Point mutations in a minibinder against bacteriohemerythrin

The target was bacteriohemerythrin from Oxalobacteraceae.

Target sequence: MSVTIHSGFPVLGMPAMDESHHRLADELNAIGLVRDQEFVEWYPPLVAAIERDFREEELLMEVVGVESFQAHVEQHARMLSALHHAAPRVQAGEVALGRQVVAELAEWLRFHIASMD

Starting minibinder sequence: DDLDEDEREAFRAKLEFFKSWFSKVYKKYEKLDPAAISSRAREVAERIKELLERAEKAGGADDFSDSFWEELFLQVSLFFLLVILLEIFNLN

Co-folded model of the target and the binder:
């Protein structure tokens, strides 16, 4: 089987969402390993990357017609809400708050990924 | 017989997986200020309990559809996010 632009989206429905969630988990784990100064620097690009990934995933789910599309959109919005509420505080130096948000969302993703097996 | 036992073991493992994660989040939920807890969070917690009780009662004896497990997954997922928002930001 070869991967083409047309066959990528329909064939990658639930597996594509699973891979997106693994990539997100890797990003959350990576930022958890950096020092406080780097955490503050990496937090805004992390949120932007997560937002981009969710947008792409939602588009794929909508095109494929995934039954749980609306539930996923709501959950993505709640994850983004947590990240965005923390963003200005992290920029002001509240690194512990940002680390807490990232750690809790990483726990959520471990559950999410493990449940898909 | 071996197939039946394997299926029952898989069912129990799946049920224990969801029970374990729900229990973990529920411990956080129990520590929240009752006045801060939304009706949405309460309803989701009760729905999860109902789903888990149904699965425990059945014990793997009958078919549980993929839609059942998907609902349980989505409810536990939502509960987790609601508790995160309440715990960290006091958001409903």
């Amino acid at each position: 089987m070869s991967v083409t632009i047309h066959s990528g989206f329909p064939v990658l429905g639930m597996p594509a969402m699973d891979e997106s969630h693994h990539r997100l988990a890797d990003e959350l784990n990576a930022i958890g390993l950096v020092r406080d100064q780097e955490f503050v620097e990496w937090y805004p690009p992390l949120v932007a990357a997560i937002e981009r990934d969710f947008r792409e995933e939602e588009l794929l789910m909508e095109v494929v017609g995934v039954e749980s599309f609306q539930a996923h959109v709501e959950q993505h919005a709640r994850m983004l809400s947590a990240l965005h509420h923390a963003a200005p505080r992290v920029q002001a130096g509240e690194v512990a708050l940002g680390r807490q948000v990232v750690a809790e969302l990483a726990e959520w993703l471990r559950f999410h990924i493990a449940s898909m097996d | 017989d071996d197939l039946d036992e394997d299926e029952r073991e898989a069912f129990r493992a799946k049920l224990e997986f969801f029970k374990s994660w729900f229990s973990k989040v529920y411990k956080k939920y129990e520590k929240l200020d009752p006045a801060a807890i939304s009706s949405r969070a309460r309803e989701v917690a009760e729905r999860i309990k109902e789903l888990l009780e149904r699965a425990e009662k059945a014990g793997g004896a009958d078919d549980f559809s993929d839609s059942f497990w998907e609902e349980l997954f989505l409810q536990v997922s939502l509960f987790f996010l609601l508790v995160i928002l309440l715990e960290i930001f006091n958001l409903n």

All structures and outcomes described here were predicted by computation, and none was measured.

The first candidate changed Glu70 to Asn in binder helix 3 and was far inferior to the starting design by the score. Glu70 had rested against target Ser68 and hydrogen bonded to it. The shorter, neutral Asn may have been unable to keep that anchor, but the mutant could not be placed reliably on the target, so its contacts were unknown.

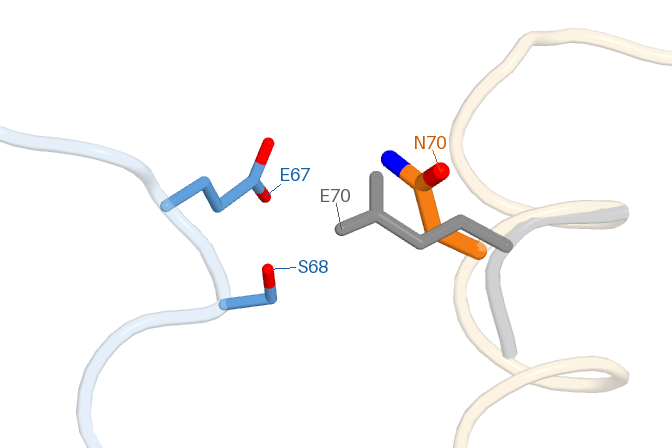
Glu70 to Asn is overlaid on the earlier pose near target Glu67 and Ser68, with the old side chain gray, the new one orange and target residues blue. Dashes in these pictures mark polar contacts in a single prediction; the discussion ignores those that don't recur across predictions.

Leu91 to Ser, in the loop at the binder's C-terminal end, was predicted to weaken binding greatly. Leu91 had made no consistent contact with the target, and the Ser candidate gave no dependable model of the complex. The contacts therefore did not explain the loss.

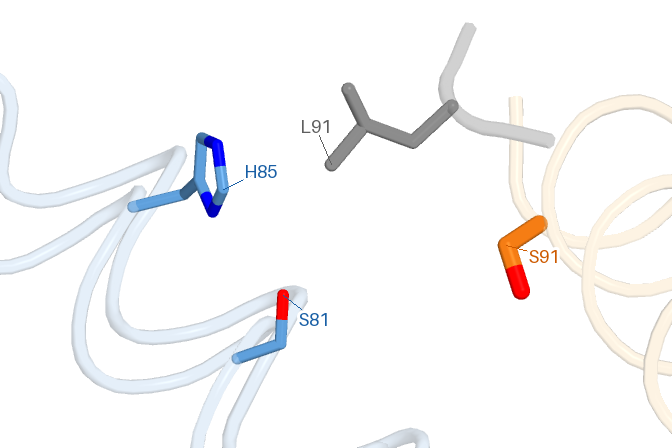
Leu91 to Ser is superimposed on the earlier pose, with target Ser81 and His85.

Lys28 to Tyr, in helix 1, was predicted to destabilize the complex severely. Lys28 had formed a salt bridge with target Glu104, which a neutral aromatic ring cannot reproduce. Loss of the positive charge was a plausible cause, although the mutant's binding mode was too uncertain to inspect.

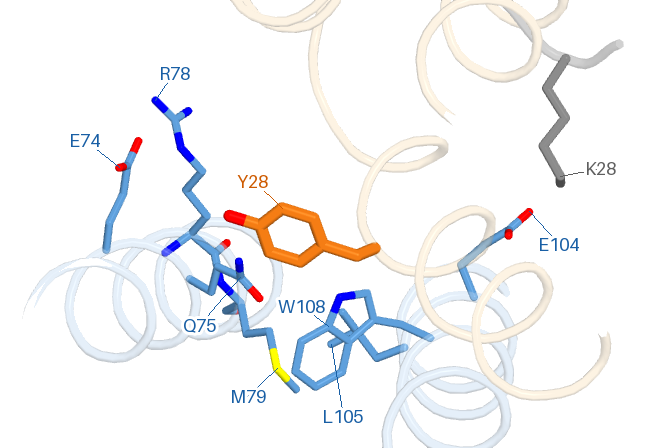
Lys28 to Tyr is laid onto the earlier pose, with target residues including Arg78, Glu104 and Trp108.

Trp21 to Arg, also in helix 1, was inferior by the score, and the starting design remained the best design so far. Trp21 had packed against target Phe111. Arg still touched that ring and added a salt bridge to target Glu107, while binder Leu78 gained a contact with target Glu74. The result suggested that a broad indole covering Phe111 was worth more than an extra ion pair.

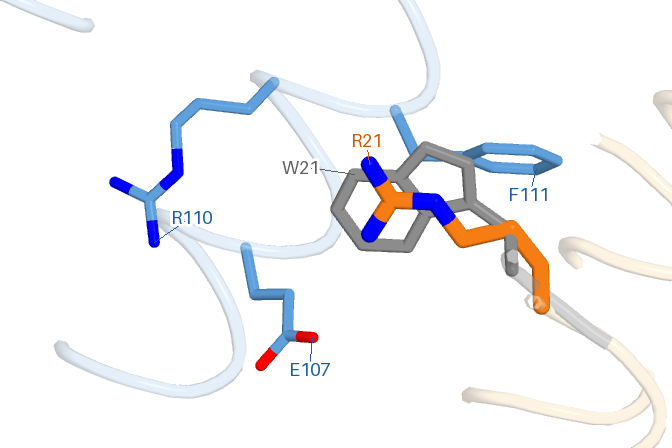
Trp21 to Arg is shown with target Glu107, Arg110 and Phe111.

Phe73 to Tyr, in helix 3, was predicted to strengthen binding and was carried forward. Tyr kept the ring's contacts with target Phe111, His112 and Ser115, reached target His72 and formed a hydrogen bond to His112. Adding a polar partner for the histidine without giving up aromatic packing probably accounted for the gain. Elsewhere, binder Phe80 met target Phe111, and binder Leu91 met target Leu97 and Gln100. Binder Leu81 lost contact with target Gln75 and Trp108, and a backbone hydrogen bond between binder Ser77 and that tryptophan disappeared.

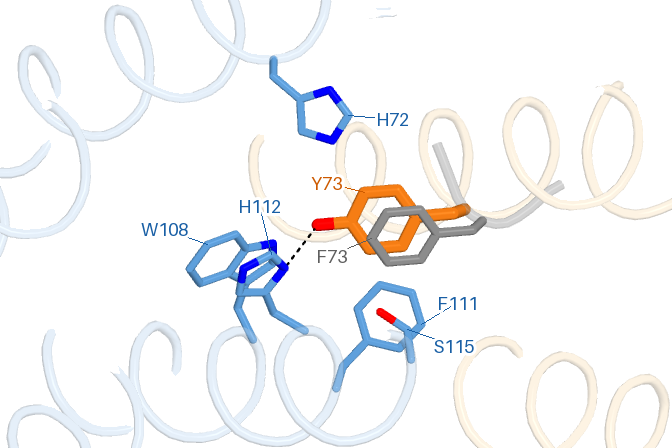
Phe73 to Tyr appears among target His72, Trp108, Phe111, His112 and Ser115.

On the Tyr73 design, Leu85 to Gln in helix 3 was predicted to stabilize the complex, making this candidate the best design so far. Leu85 had by then only grazed target Ala82, whereas Gln lay against target Arg78 and hydrogen bonded to it. An amide can accept a hydrogen bond from arginine, which likely made better use of the position. Binder Leu81 also regained target Gln75 and Trp108, while binder Glu87, Ile88 and Leu91 lost their packing with target Gln100, Ala82 and Leu97, respectively.

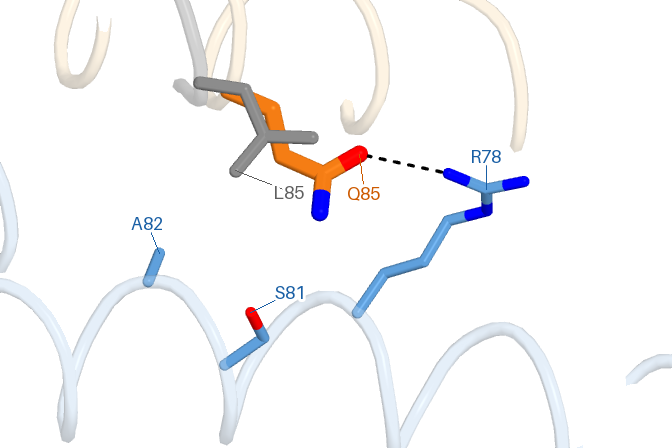
Leu85 to Gln is drawn beside target Arg78, Ser81 and Ala82.

With Tyr73 and Gln85 in place, Ile84 to Asn in helix 3 was far inferior by the score. Ile84 had packed against target Glu104, and no trustworthy arrangement of the complex emerged for Asn. A small polar residue that is poorly suited to helices may have both removed nonpolar surface and unsettled the binder's main contact helix.

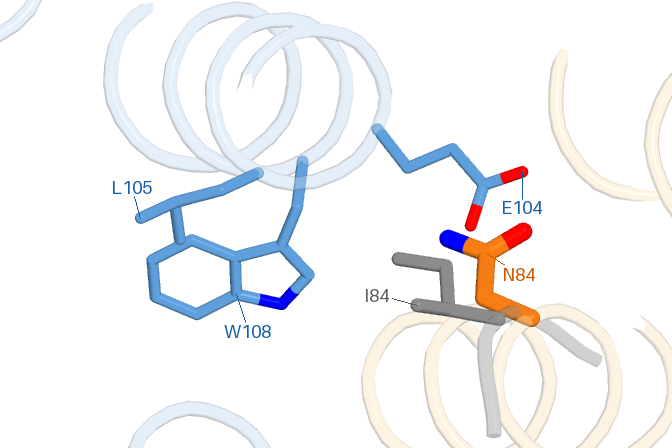
Ile84 to Asn is shown with target Glu104, Leu105 and Trp108.

Leu91 to Tyr, in the terminal loop, was superior by the score and joined Tyr73 and Gln85 in the best design so far. Leu had lacked a steady partner, but Tyr lay against target Leu97 and Gln100 and made a backbone hydrogen bond with target Arg89. Binder Ile88 also gained a contact with target His85. Together with the Ser result, this suggested that a large side chain with ample nonpolar surface helped seat the end of the binder.

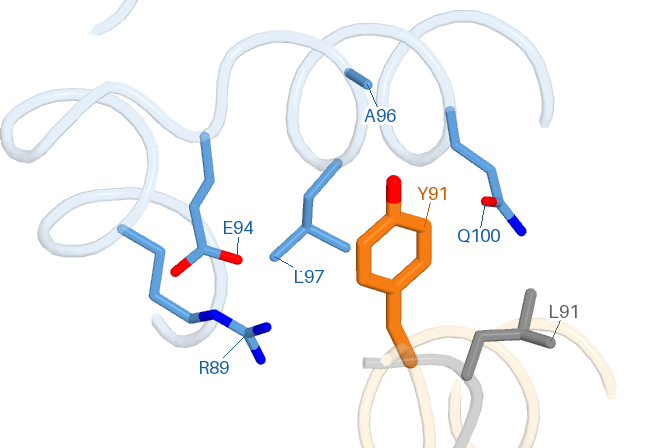
Leu91 to Tyr appears with target Arg89, Glu94, Ala96, Leu97 and Gln100.

The next candidate, Phe17 to Met in helix 1, was predicted to weaken binding. Phe17 had touched target Phe111, Ala114 and Ser115, and Met kept the alanine and serine but lost Phe111. The missing contact between aromatic rings was a likely cause. Other contacts shifted in both directions, including loss of the salt bridge from binder Lys28 to target Glu107 and a new hydrogen bond between binder Glu87 and target Gln100.

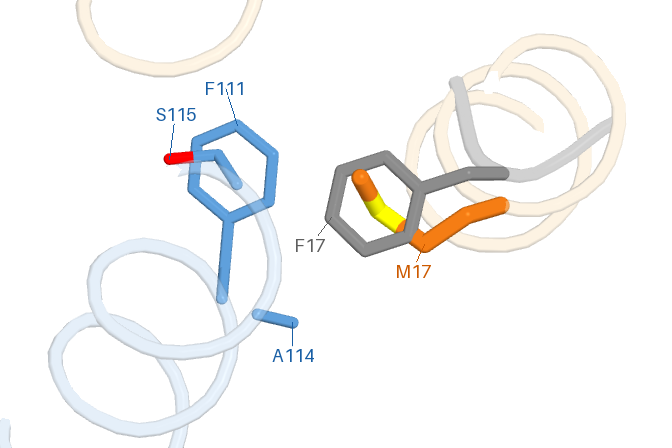
Phe17 to Met is drawn with target Phe111, Ala114 and Ser115.

In helix 2, Arg40 to Lys left predicted binding essentially unchanged and was not kept. Arg40 had formed a salt bridge with target Glu74 while lying close to the like charge of target Arg78. Lys made no consistent target contact, so an attraction and a repulsion may have been removed together at little net cost.

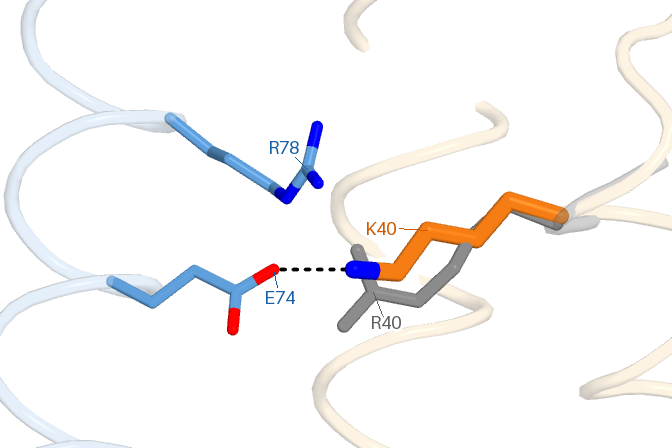
Arg40 to Lys is shown with target Glu74 and Arg78.

Glu87 to Asp, in helix 3, was about level with the best design so far by the score and was not adopted. Asp gained a hydrogen bond to target Gln100, while binder Ile88 lost its contact with target His85. Both acids sat near target Glu104, so shortening the side chain did not remove the pairing of like charges.

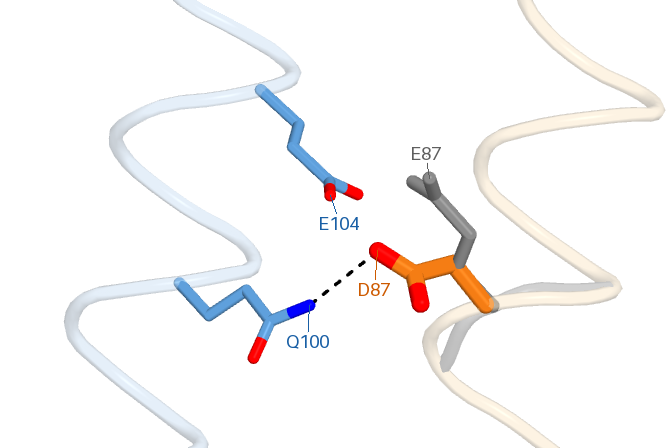
Glu87 to Asp appears beside target Gln100 and Glu104.

Changing the binder's last residue, Asn92 to Ser, made no appreciable difference to the predicted stability of the complex, and Asn stayed. Both residues only brushed target Arg89, consistent with a chain end that contributed little.

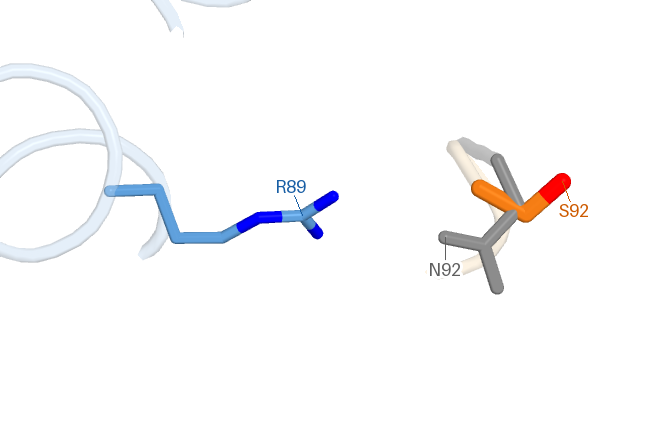
Asn92 to Ser is drawn with target Arg89.

Phe80 to Arg, in helix 3, was predicted to destabilize the complex greatly. Phe80 had packed against target Glu107, Trp108 and Phe111. Arg kept Glu107 and Trp108 and formed a salt bridge with the glutamate, but it lost Phe111, and binder Leu78 parted from target Arg78. As at binder position 21, an ion pair with Glu107 apparently could not replace a ring on this aromatic patch, where partly burying a charge would also be costly.

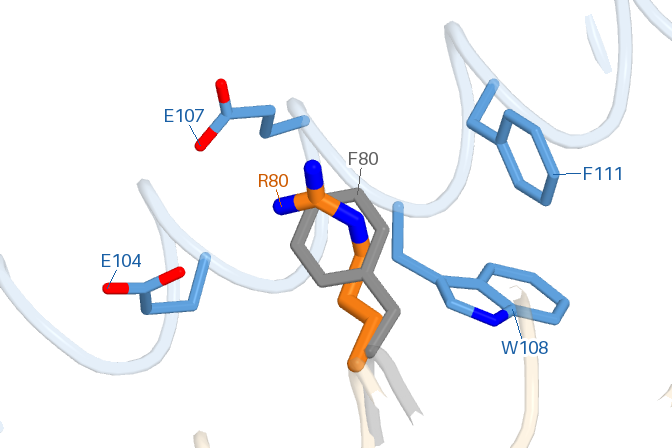
Phe80 to Arg is shown among target Glu104, Glu107, Trp108 and Phe111.

Leu82 to Glu, in the same helix, was inferior by the score. Leu82 had lain against target Arg78, and Glu exchanged that packing for a salt bridge. Binder Leu78 also lost Arg78, and binder Trp21 and Lys28 lost target Glu107, although binder Glu87 and Ile88 gained contacts with target Gln100 and Ala82, respectively. Nonpolar contact with the arginine seemed more useful here than pairing with its charge, perhaps because water competes for exposed salt bridges.

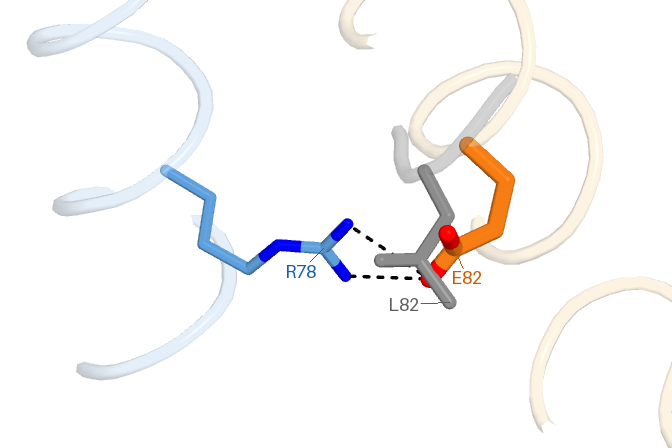
Leu82 to Glu appears next to target Arg78.

Lys28 to His, in helix 1, was predicted to weaken binding sharply. In the best design so far, Lys28 formed a salt bridge with target Glu107, whereas the shorter, mostly neutral His only skimmed target Glu104. The backbone hydrogen bond between binder Tyr91 and target Arg89 was also lost. Both His and Tyr at position 28 thus pointed to a need for a long, positive side chain facing these target glutamates.

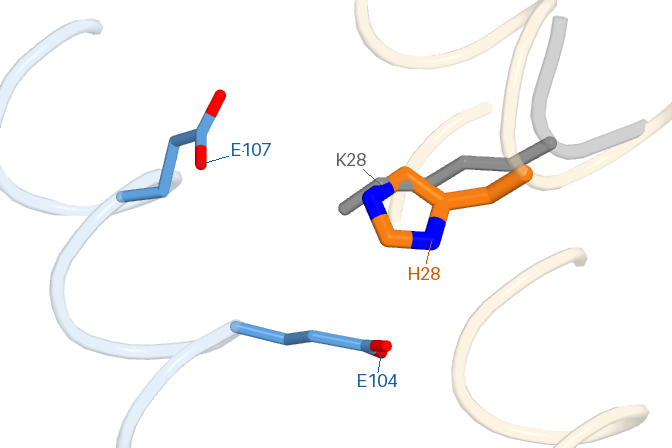
Lys28 to His is drawn with target Glu104 and Glu107.

The candidate carrying Phe17 to Tyr was predicted to destabilize the complex. Tyr still packed against target Phe111 and Ala114, hydrogen bonded to the Phe111 backbone, and replaced packing on target Ser115 with a hydrogen bond. Farther away, binder Leu78 lost target Arg78 and binder Tyr91 lost target Gln100. The local contacts did not readily explain the result, though the new bonds may not have repaid the cost of stripping water from the hydroxyl.

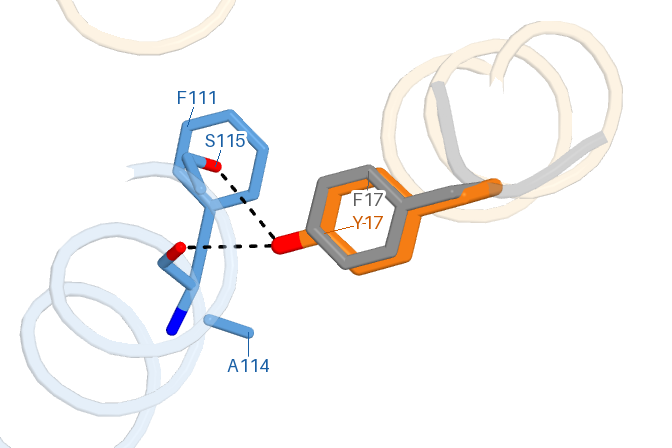
Phe17 to Tyr is shown beside target Phe111, Ala114 and Ser115.

Leu81 to Phe, in helix 3, proved inferior by the score. Leu81 had fitted among target Gln75, Arg78, Met79 and Trp108, and the ring traded Gln75 for target Leu105. Binder Ile88 and Tyr91 picked up contacts, but target Arg78 lost its packing with binder Leu82 and its hydrogen bond to binder Gln85, and the salt bridge from binder Arg40 to target Glu74 broke. The larger side chain probably disturbed the fit around Arg78.

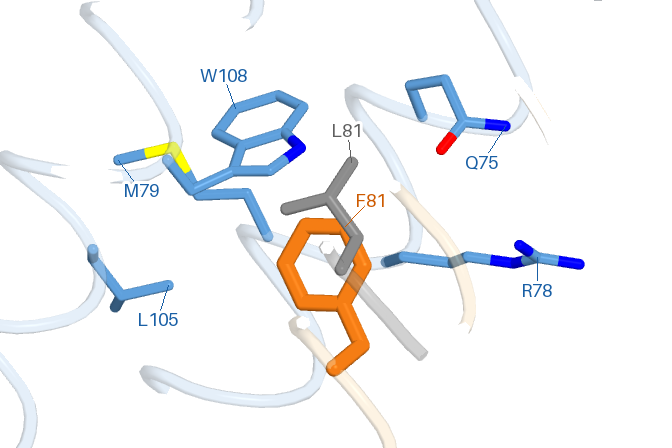
Leu81 to Phe appears among target Gln75, Arg78, Met79, Leu105 and Trp108.

Ser77 to Ala, a turn earlier in helix 3, was predicted to weaken binding severely. Ser77 had hydrogen bonded to target Gln75 and Trp108, and the Ala candidate could not be positioned with any certainty. Because Ala lacks only the hydroxyl and is well suited to helices, losing those bonds was the most likely cause.

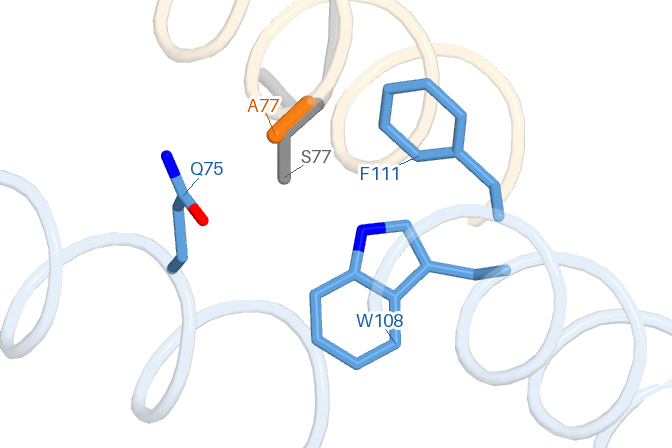
Ser77 to Ala is overlaid on the earlier pose, with target Gln75, Trp108 and Phe111.

Phe18 to Tyr, in helix 1, was roughly equivalent by the score and was not retained. Either ring packed against target Phe111, and the added hydroxyl found no partner on the target.

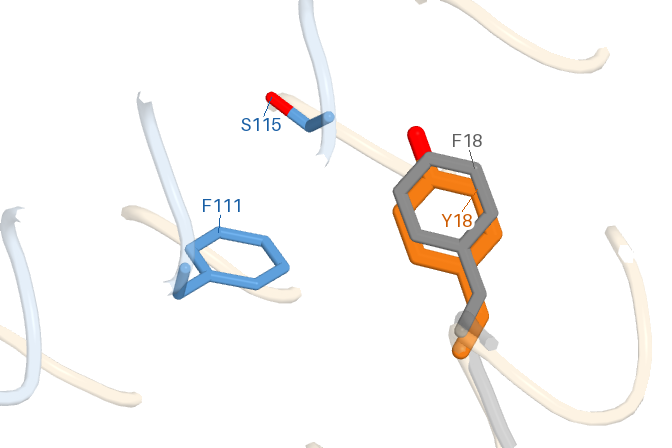
Phe18 to Tyr is drawn with target Phe111 and Ser115.

The best design overall combined Phe73 to Tyr, Leu85 to Gln and Leu91 to Tyr. It was far superior to the starting design by the score, and its interface was predicted with confidence.

Final sequence: DDLDEDEREAFRAKLEFFKSWFSKVYKKYEKLDPAAISSRAREVAERIKELLERAEKAGGADDFSDSFWEELYLQVSLFFLLVIQLEIFNYN

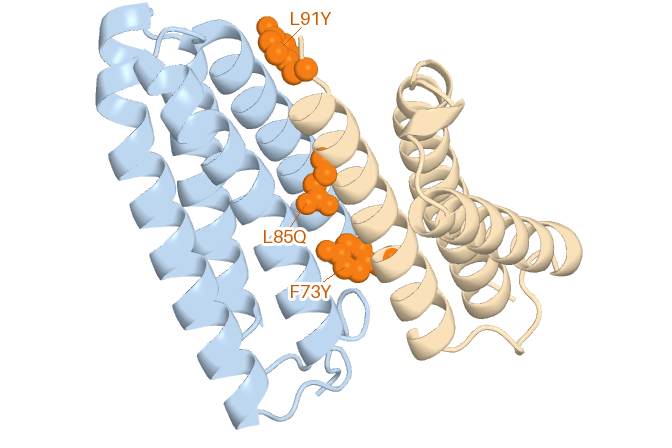
The whole final complex is shown with the target pale blue, the binder pale orange and the side chains that differ from the start as orange spheres.

Taken together, the predictions favored a binder that covered target Phe111 and its neighbors with aromatic rings, namely Phe17, Trp21, Tyr73 and Phe80. Along binder helix 3 they favored aliphatic side chains at Leu81, Leu82 and Ile84, and in the terminal loop a large ring, Tyr91, against target Leu97 and Gln100. The preferred polar pairings were specific: binder Glu70 with target Ser68, binder Tyr73 with target His112, binder Ser77 with target Gln75 and Trp108, binder Gln85 with target Arg78, and the positive binder Lys28 with target Glu104 or Glu107. Binder positions 18, 40, 87 and 92 tolerated the conservative mutations tried. The predictions disfavored trading the binder's nonpolar side chains for salt bridges at 21, 80 or 82, replacing Phe17 with Met or Tyr, enlarging Leu81 to Phe, placing small polar residues at 84 or 91, and giving up Glu70, the Ser77 hydroxyl or the Lys28 charge.